The surface that this nanobody covers on alanine–tRNA ligase from Streptococcus is built mainly from strands, with a few helical residues contributing. It includes a run of three glycines, which offer only backbone to a partner, and several positively charged lysines and arginines. All structures and binding outcomes described here are computed predictions, not experimental measurements.

The target sequence, which may represent a single domain of the enzyme, is: MKEKAAAAAAGDVFKNVQEANGHRYIASQVSVSDAGALRTFADNWKQKDYSDVLVLVAAIGDKVNVLVASKTKDVHAGNVIKELAPIVDGRGGGKPDMAMAGGSNQAKIQELLDAVAGKL

The starting nanobody sequence is: QLQLVESGGGLVQAGGSMRLSCAASGSSLDTEDGWHRQAPGKQRELVAAIDDDGTYYDDSVKGRFTISRDNTKNTVYLQMNSLKVEDTAVYYCARQDYRDGATLYWGQGTQVTVSS

In silico complex, binder last:
Amino acid sequence: MKEKAAAAAAGDVFKNVQEANGHRYIASQVSVSDAGALRTFADNWKQKDYSDVLVLVAAIGDKVNVLVASKTKDVHAGNVIKELAPIVDGRGGGKPDMAMAGGSNQAKIQELLDAVAGKL
Amino acid sequence: QLQLVESGGGLVQAGGSMRLSCAASGSSLDTEDGWHRQAPGKQRELVAAIDDDGTYYDDSVKGRFTISRDNTKNTVYLQMNSLKVEDTAVYYCARQDYRDGATLYWGQGTQVTVSS
């Protein structure tokens, strides 16, 4: 049930591929009830060649959670997360292939999504 | 489970120094450690943070407080110099695990009281 619903949502999330600085990317807000679900989306994203970079944002309770994943050595997910997290009054970090952040400013989610192209 | 235990708090005169320690039971890999404080009637605020990439300090403590960590001992320190009465608060150690949804884990806190 949760797994089936997540798989369906993943199909919709991965349809809108954009491009910036030579990298294909997905930047989308998803509706999830916990931050662990973002990793599930990233795992599903890894199964096929949807894009080079994935950025997901979720409003959970009164908080914001952000995930960045990268399949290319040219984009370091940890660096991208550190540049994006302040937009939502957050902090985060991680490895070149995956990073996460937590923040509090839900009003800035669209601004964060719009900023992704400039951070690739 | 991750446990964070603070120590080193107490009473100190204004102008004095104090060092807080936070012992962690889990790995420091892919984590940010921080010290937060909460004065009576105020919201908890981030004072200082450290990860492998650098440090952060709130403007109110910059130049007076120094955060450091010893990854071999899995311990985070806050050296507090030139203490002021407004530094009086409960100080909490916190760890953000970047791999675990950026979840923030908290210690129980240690009281710091700065007397004039």

Residues are numbered sequentially along each chain, not by an antibody scheme. In the starting model, the binder's CDR1 residues Asp30 and Glu32 form salt bridges with target Lys95 and Arg91, respectively, while Asp51 and Asp53 of CDR2 pair with target Lys82. Binder Leu46, Tyr56 and Gln96 also meet Arg91. In CDR3, Tyr98 lies over target Gly92 to Gly94, and Arg99, Gly101 and Ala102 together reach target Arg39, Asn65, Met100 and Ala101. Each step makes a mutation in the best design so far, called the template, and is judged against it.

## Step 1: Leu29Asp

Leu29Asp, in CDR1, is superior to the starting design by the score. The leucine only grazes target Lys95, and the aspartate holds no steady contact. Elsewhere, binder Tyr56 and Tyr98 lose their packing against target Arg91 and Gly94, respectively. The contacts do not explain the gain, although extra negative charge may suit this basic surface. Asp29 enters the template.

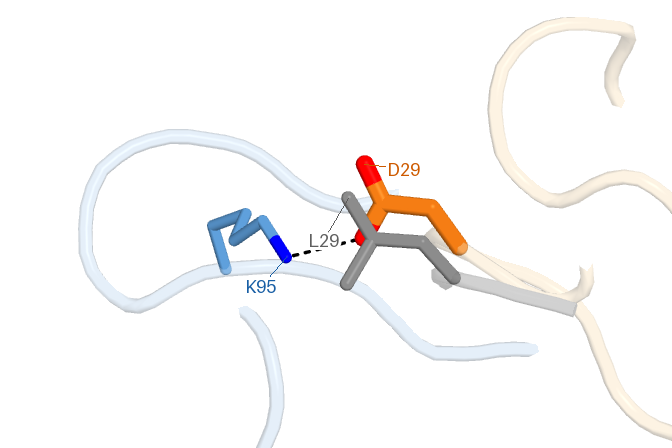
Leu29Asp beside target Lys95, with the old side chain gray, the new one orange and the target blue. The close-ups each come from a single predicted structure, whose polar contacts are dashed; the discussion ignores those that don't recur across predictions.

## Step 2: Ala49Leu

With Ala49Leu in CDR2, the design is far inferior by the score. The alanine lightly brushes target Arg91, whereas the leucine variant cannot be placed reliably on the target. There may be too little room for a larger side chain, and Ala49 stays.

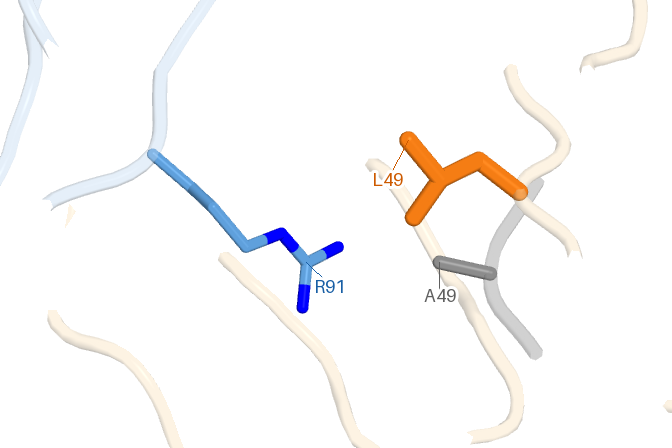
Ala49Leu next to target Arg91.

## Step 3: Glu32Thr

By the score, the CDR1 mutation Glu32Thr is greatly inferior to the template. Glutamate forms a salt bridge with target Arg91, and with threonine no dependable binding arrangement emerges. A short, neutral side chain presumably cannot replace that charge pair.

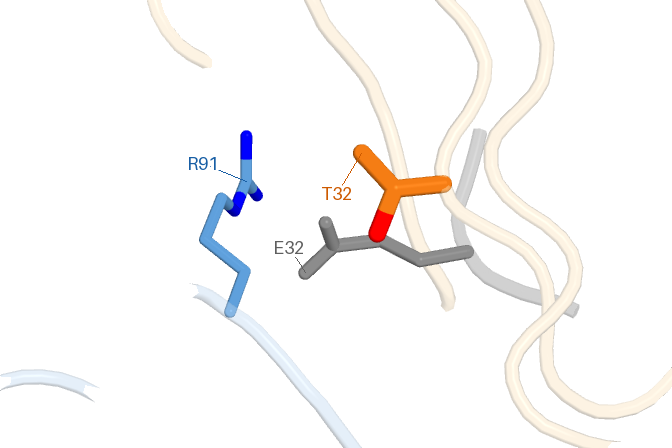
Glu32Thr with target Arg91.

## Step 4: Tyr98Met

Tyr98Met, in CDR3, proves far inferior by the score. The tyrosine rests on target Gly92 and Gly93, while the methionine variant has no trustworthy pose. Glycines leave the peptide backbone accessible, and a flat ring probably covers it better than a flexible chain does.

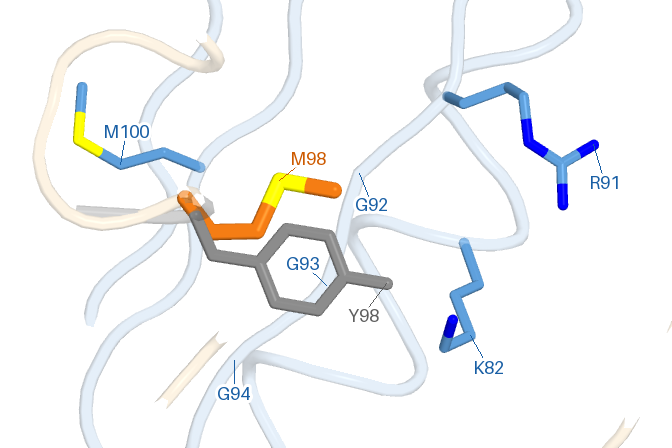
Tyr98Met laid onto the template's pose, with target Lys82, Arg91, Gly92 to Gly94 and Met100.

## Step 5: Gln96Met

The CDR3 mutation Gln96Met is inferior by the score. Glutamine both packs against target Arg91 and hydrogen-bonds to its backbone. Methionine keeps the packing but lacks the polar amide, and the bond disappears. Binder Tyr98 regains contact with target Gly94, which apparently does not compensate.

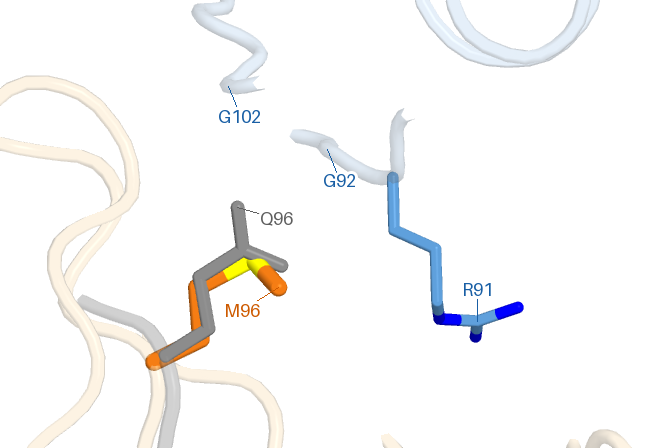
Gln96Met among target Arg91, Gly92 and Gly102.

## Step 6: Arg99Ser

Arg99Ser, also in CDR3, leaves the design much inferior by the score. The arginine hydrogen-bonds to target Arg39 through its own backbone, and the serine variant finds no convincing placement. Since serine has the same backbone groups, this contact alone does not explain the loss.

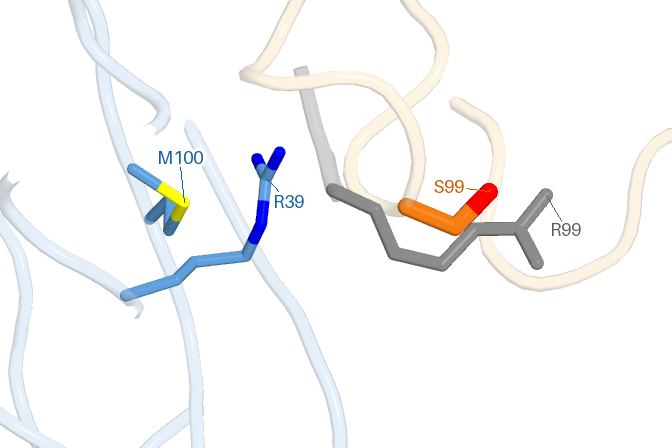
Arg99Ser superposed on the template's pose, near target Arg39 and Met100.

## Step 7: Tyr98Asp

Tyr98Asp is far inferior to the template by the score. The ring that covers target Gly92 and Gly93 is gone, and the model of the complex becomes uncertain. Even on a basic surface, a small acid seems to be no substitute for broad contact with the glycine backbone.

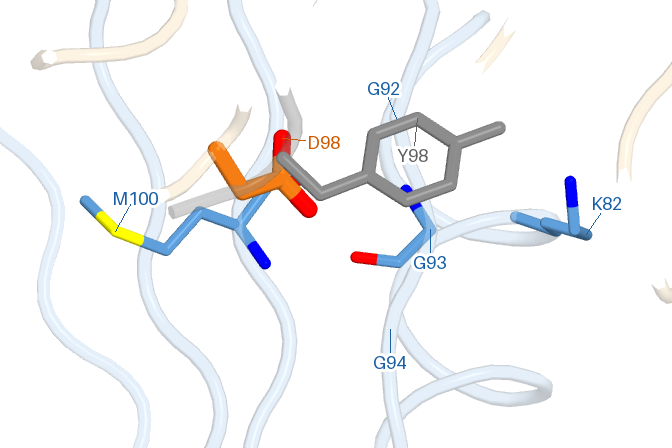
Tyr98Asp laid onto the template's pose, with target Lys82, Gly92 to Gly94 and Met100.

## Step 8: Glu32Phe

The Glu32Phe variant is inferior by the score, and by a wide margin. It gives up the salt bridge to target Arg91 and has no reliable pose. Aromatic rings can stack against arginine, but that possibility does not appear to replace the negative charge here.

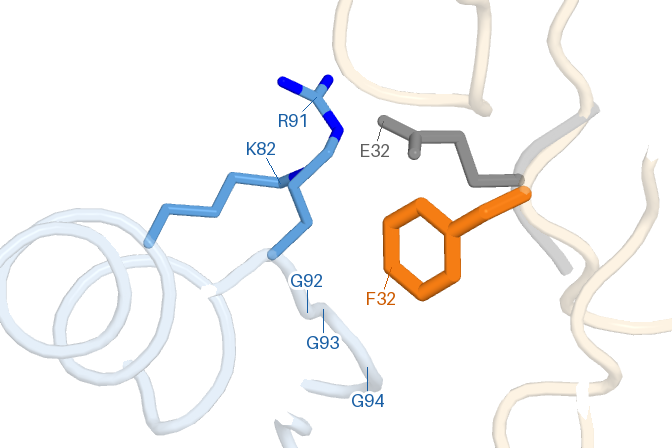
Glu32Phe overlaid on the template's pose, with target Lys82, Arg91 and Gly92 to Gly94.

## Step 9: Ala102Phe

Ala102Phe, in CDR3, is greatly inferior by the score. The binder's alanine makes only glancing contact with target Asn65, Ala101 and Gly102, and with phenylalanine the complex cannot be modelled with confidence. Light contact need not mean spare room, and the ring may crowd the target strands.

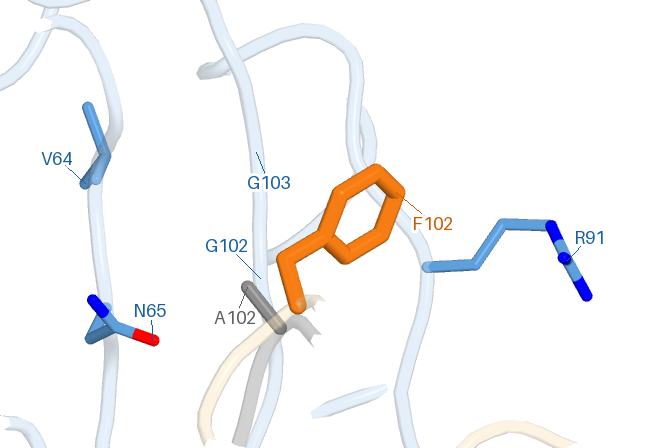
Ala102Phe among target Val64, Asn65, Arg91, Gly102 and Gly103.

## Step 10: Ala102Gln

At the same position, Ala102Gln is also far inferior by the score. The alanine's slight contacts with the target strands give way to an uncertain placement. Glutamine is flexible and polar, unlike phenylalanine, so size is the likelier common cause.

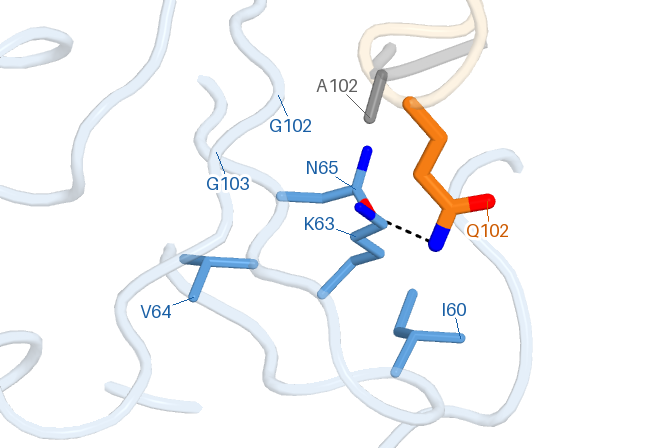
Ala102Gln with target Ile60, Lys63, Val64, Asn65, Gly102 and Gly103.

## Step 11: Asp53Tyr

By the score, Asp53Tyr in CDR2 is far inferior. The aspartate lies against target Lys82, whereas the tyrosine meets target Gly94 and Lys95 and hydrogen-bonds to the Gly94 backbone. Binder Tyr98 and Arg99 also gain packing against target Gly94 and Arg39, respectively. These added contacts do not account for the result; the loss of negative charge near Lys82 may outweigh them.

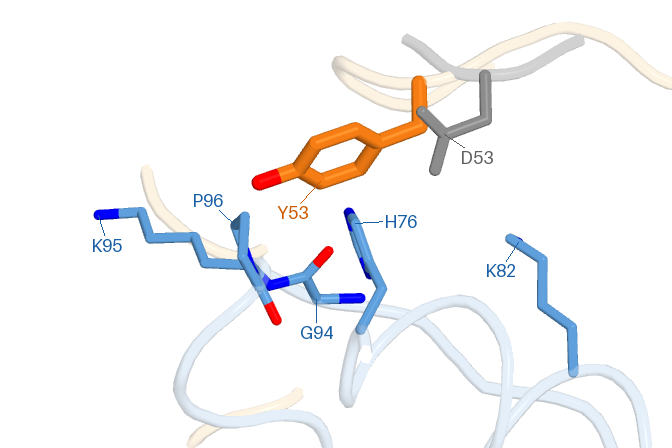
Asp53Tyr with target His76, Lys82, Gly94, Lys95 and Pro96.

## Step 12: Tyr98Leu

Tyr98Leu yields a design much inferior by the score. Without the tyrosine over target Gly92 and Gly93, no credible pose is found. Leucine is hydrophobic but not planar, which suggests that nonpolar bulk alone is insufficient.

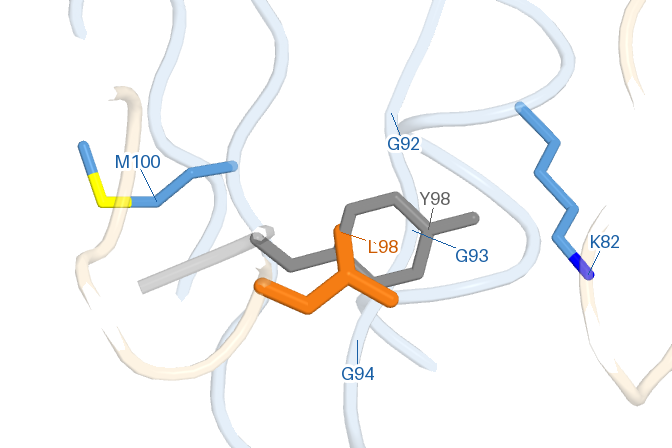
Tyr98Leu beside target Lys82, Gly92 to Gly94 and Met100.

## Step 13: Tyr98Val

Tyr98Val is likewise far inferior by the score. The short, branched valine probably cannot span target Gly92 and Gly93 as the ring does, and the binder's position is unresolved. Methionine, aspartate, leucine and valine all remove both ring and hydroxyl, so the two contributions cannot be separated.

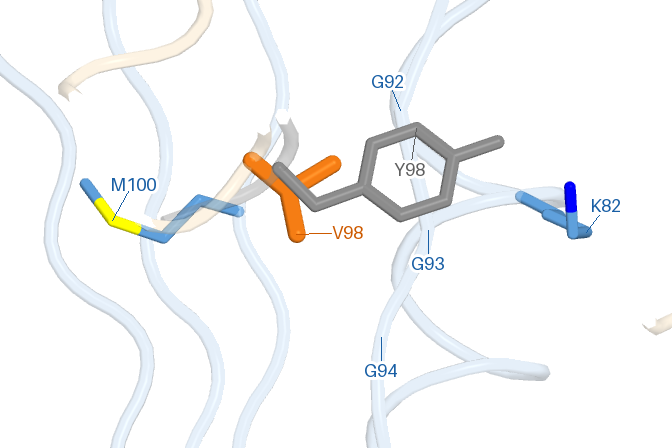
Tyr98Val superposed on the template's pose, with target Lys82, Gly92 to Gly94 and Met100.

## Step 14: Glu32Met

With Glu32Met, the design is greatly inferior by the score. Methionine has roughly the reach of glutamate but cannot form its salt bridge with target Arg91, and the variant lacks a dependable pose. This points to charge, more than length, as the useful property.

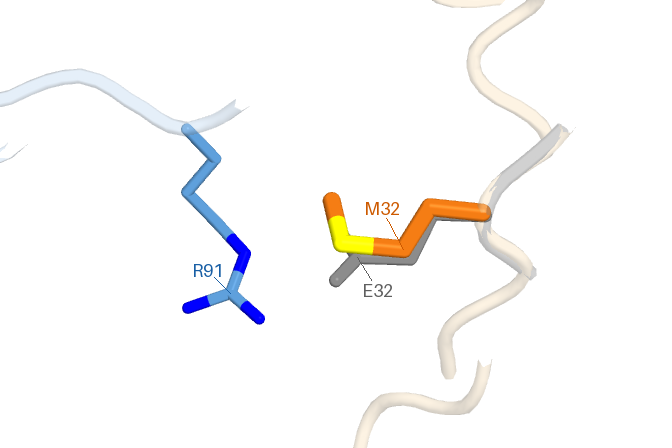
Glu32Met laid onto the template's pose, beside target Arg91.

## Step 15: Arg99Asn

Arg99Asn is far inferior to the template by the score. The arrangement with a backbone hydrogen bond to target Arg39 is no longer confidently predicted. As with serine, the contacts give no clear reason, though the arginine side chain may help to shape CDR3.

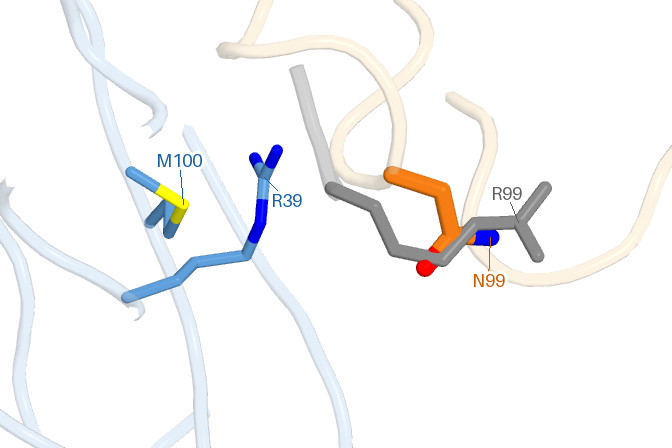
Arg99Asn overlaid on the template's pose, near target Arg39 and Met100.

## Step 16: Glu32Tyr

Glu32Tyr comes out inferior by the score. The binder adopts a different pose, in which the tyrosine rests on target Gly94 and the salt bridge to target Arg91 is absent. As with the other neutral replacements, the missing charge pair is the likely cost. The template still carries only Leu29Asp.

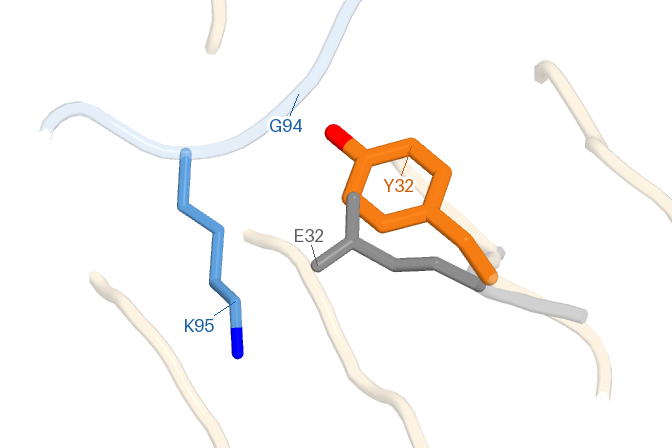
Glu32Tyr with target Gly94 and Lys95, the old binder laid onto the new pose.

## Step 17: Asp30Glu

Asp30Glu, in CDR1, is superior by the score. The aspartate forms a salt bridge with target Lys95, whereas the glutamate packs against that lysine. Its extra methylene may allow a better fit while keeping negative charge nearby, though the contacts do not establish why the exchange helps. Glu30 joins Asp29 in the template.

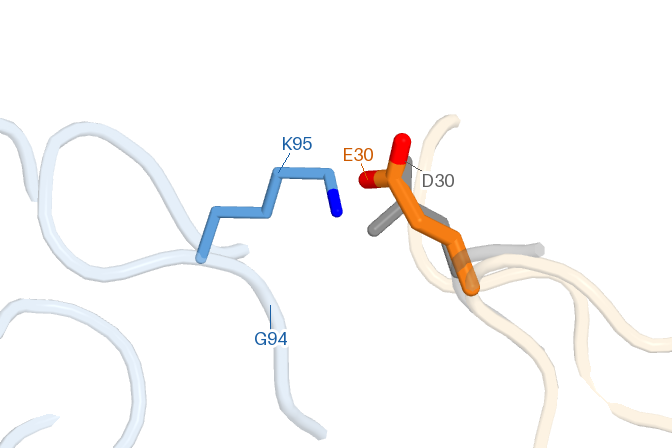
Asp30Glu beside target Gly94 and Lys95.

## Step 18: Ala102Thr

Against the updated template, Ala102Thr is inferior by the score. Where alanine just brushes target Asn65 and Gly102, threonine packs against target Ala101 and Gly102, and binder Glu30 gains a salt bridge to target Lys95. The penalty is milder than for phenylalanine or glutamine, consistent with a smaller addition to a tight space.

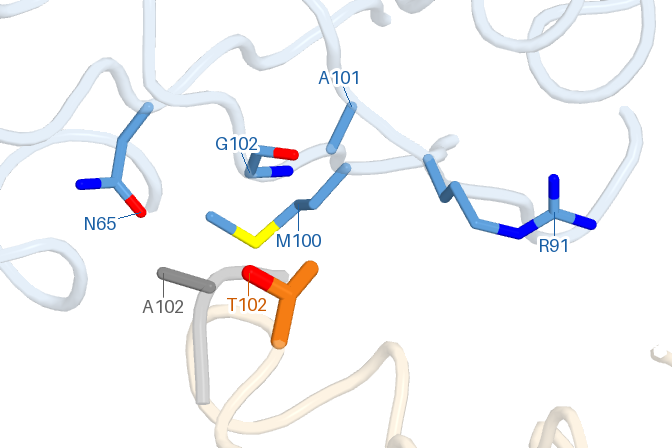
Ala102Thr among target Asn65, Arg91, Met100, Ala101 and Gly102.

## Step 19: Asp51Arg

The CDR2 mutation Asp51Arg is far inferior by the score. Aspartate forms a salt bridge with target Lys82, and the arginine variant cannot be positioned reliably. Reversing the charge probably turns attraction into repulsion, and the added bulk may contribute.

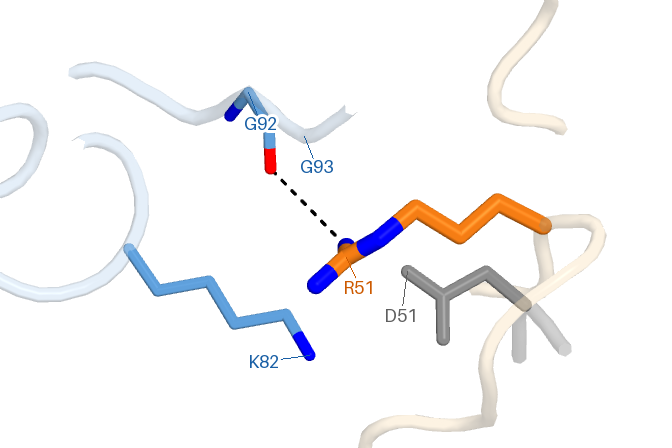
Asp51Arg with target Lys82, Gly92 and Gly93.

## The resulting design

The best design overall combines Leu29Asp and Asp30Glu. It is far superior to the starting nanobody by the score, and its interface is predicted with confidence.

Its sequence is: QLQLVESGGGLVQAGGSMRLSCAASGSSDETEDGWHRQAPGKQRELVAAIDDDGTYYDDSVKGRFTISRDNTKNTVYLQMNSLKVEDTAVYYCARQDYRDGATLYWGQGTQVTVSS

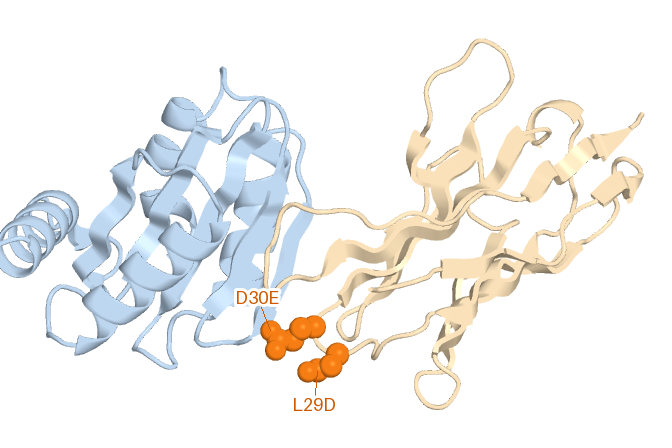
The whole final complex, with the target pale blue, the binder pale orange and the side chains that differ from the start as orange spheres.

The predictions favor a binder that meets the target's basic residues with acids: Glu32 paired with target Arg91, Asp51 paired with target Lys82, and Glu30 lying against target Lys95. Aspartate is also preferred to leucine at binder position 29 and to tyrosine at 53, although neither aspartate is among the final contacts.

Where the target presents backbone, the models favor a flat ring and hydrogen-bonding groups. Binder Tyr98 covers target Gly92 and Gly93 and hydrogen-bonds to target Lys82, while binder Gln96 bonds to the backbone of target Arg91. Framework Leu46 also packs against that arginine, and binder Gly101 shares a backbone hydrogen bond with target Gly102, but neither position is tested by mutation.

For predicted binding, the changes to avoid are neutralizing Glu32, reversing the charge of Asp51, replacing Tyr98 with a nonaromatic residue, removing the amide of Gln96, shortening Arg99 and enlarging Ala49 or Ala102 in the binder. On this surface, the predictions appear to favor complementary charge and close fit over additional contacts.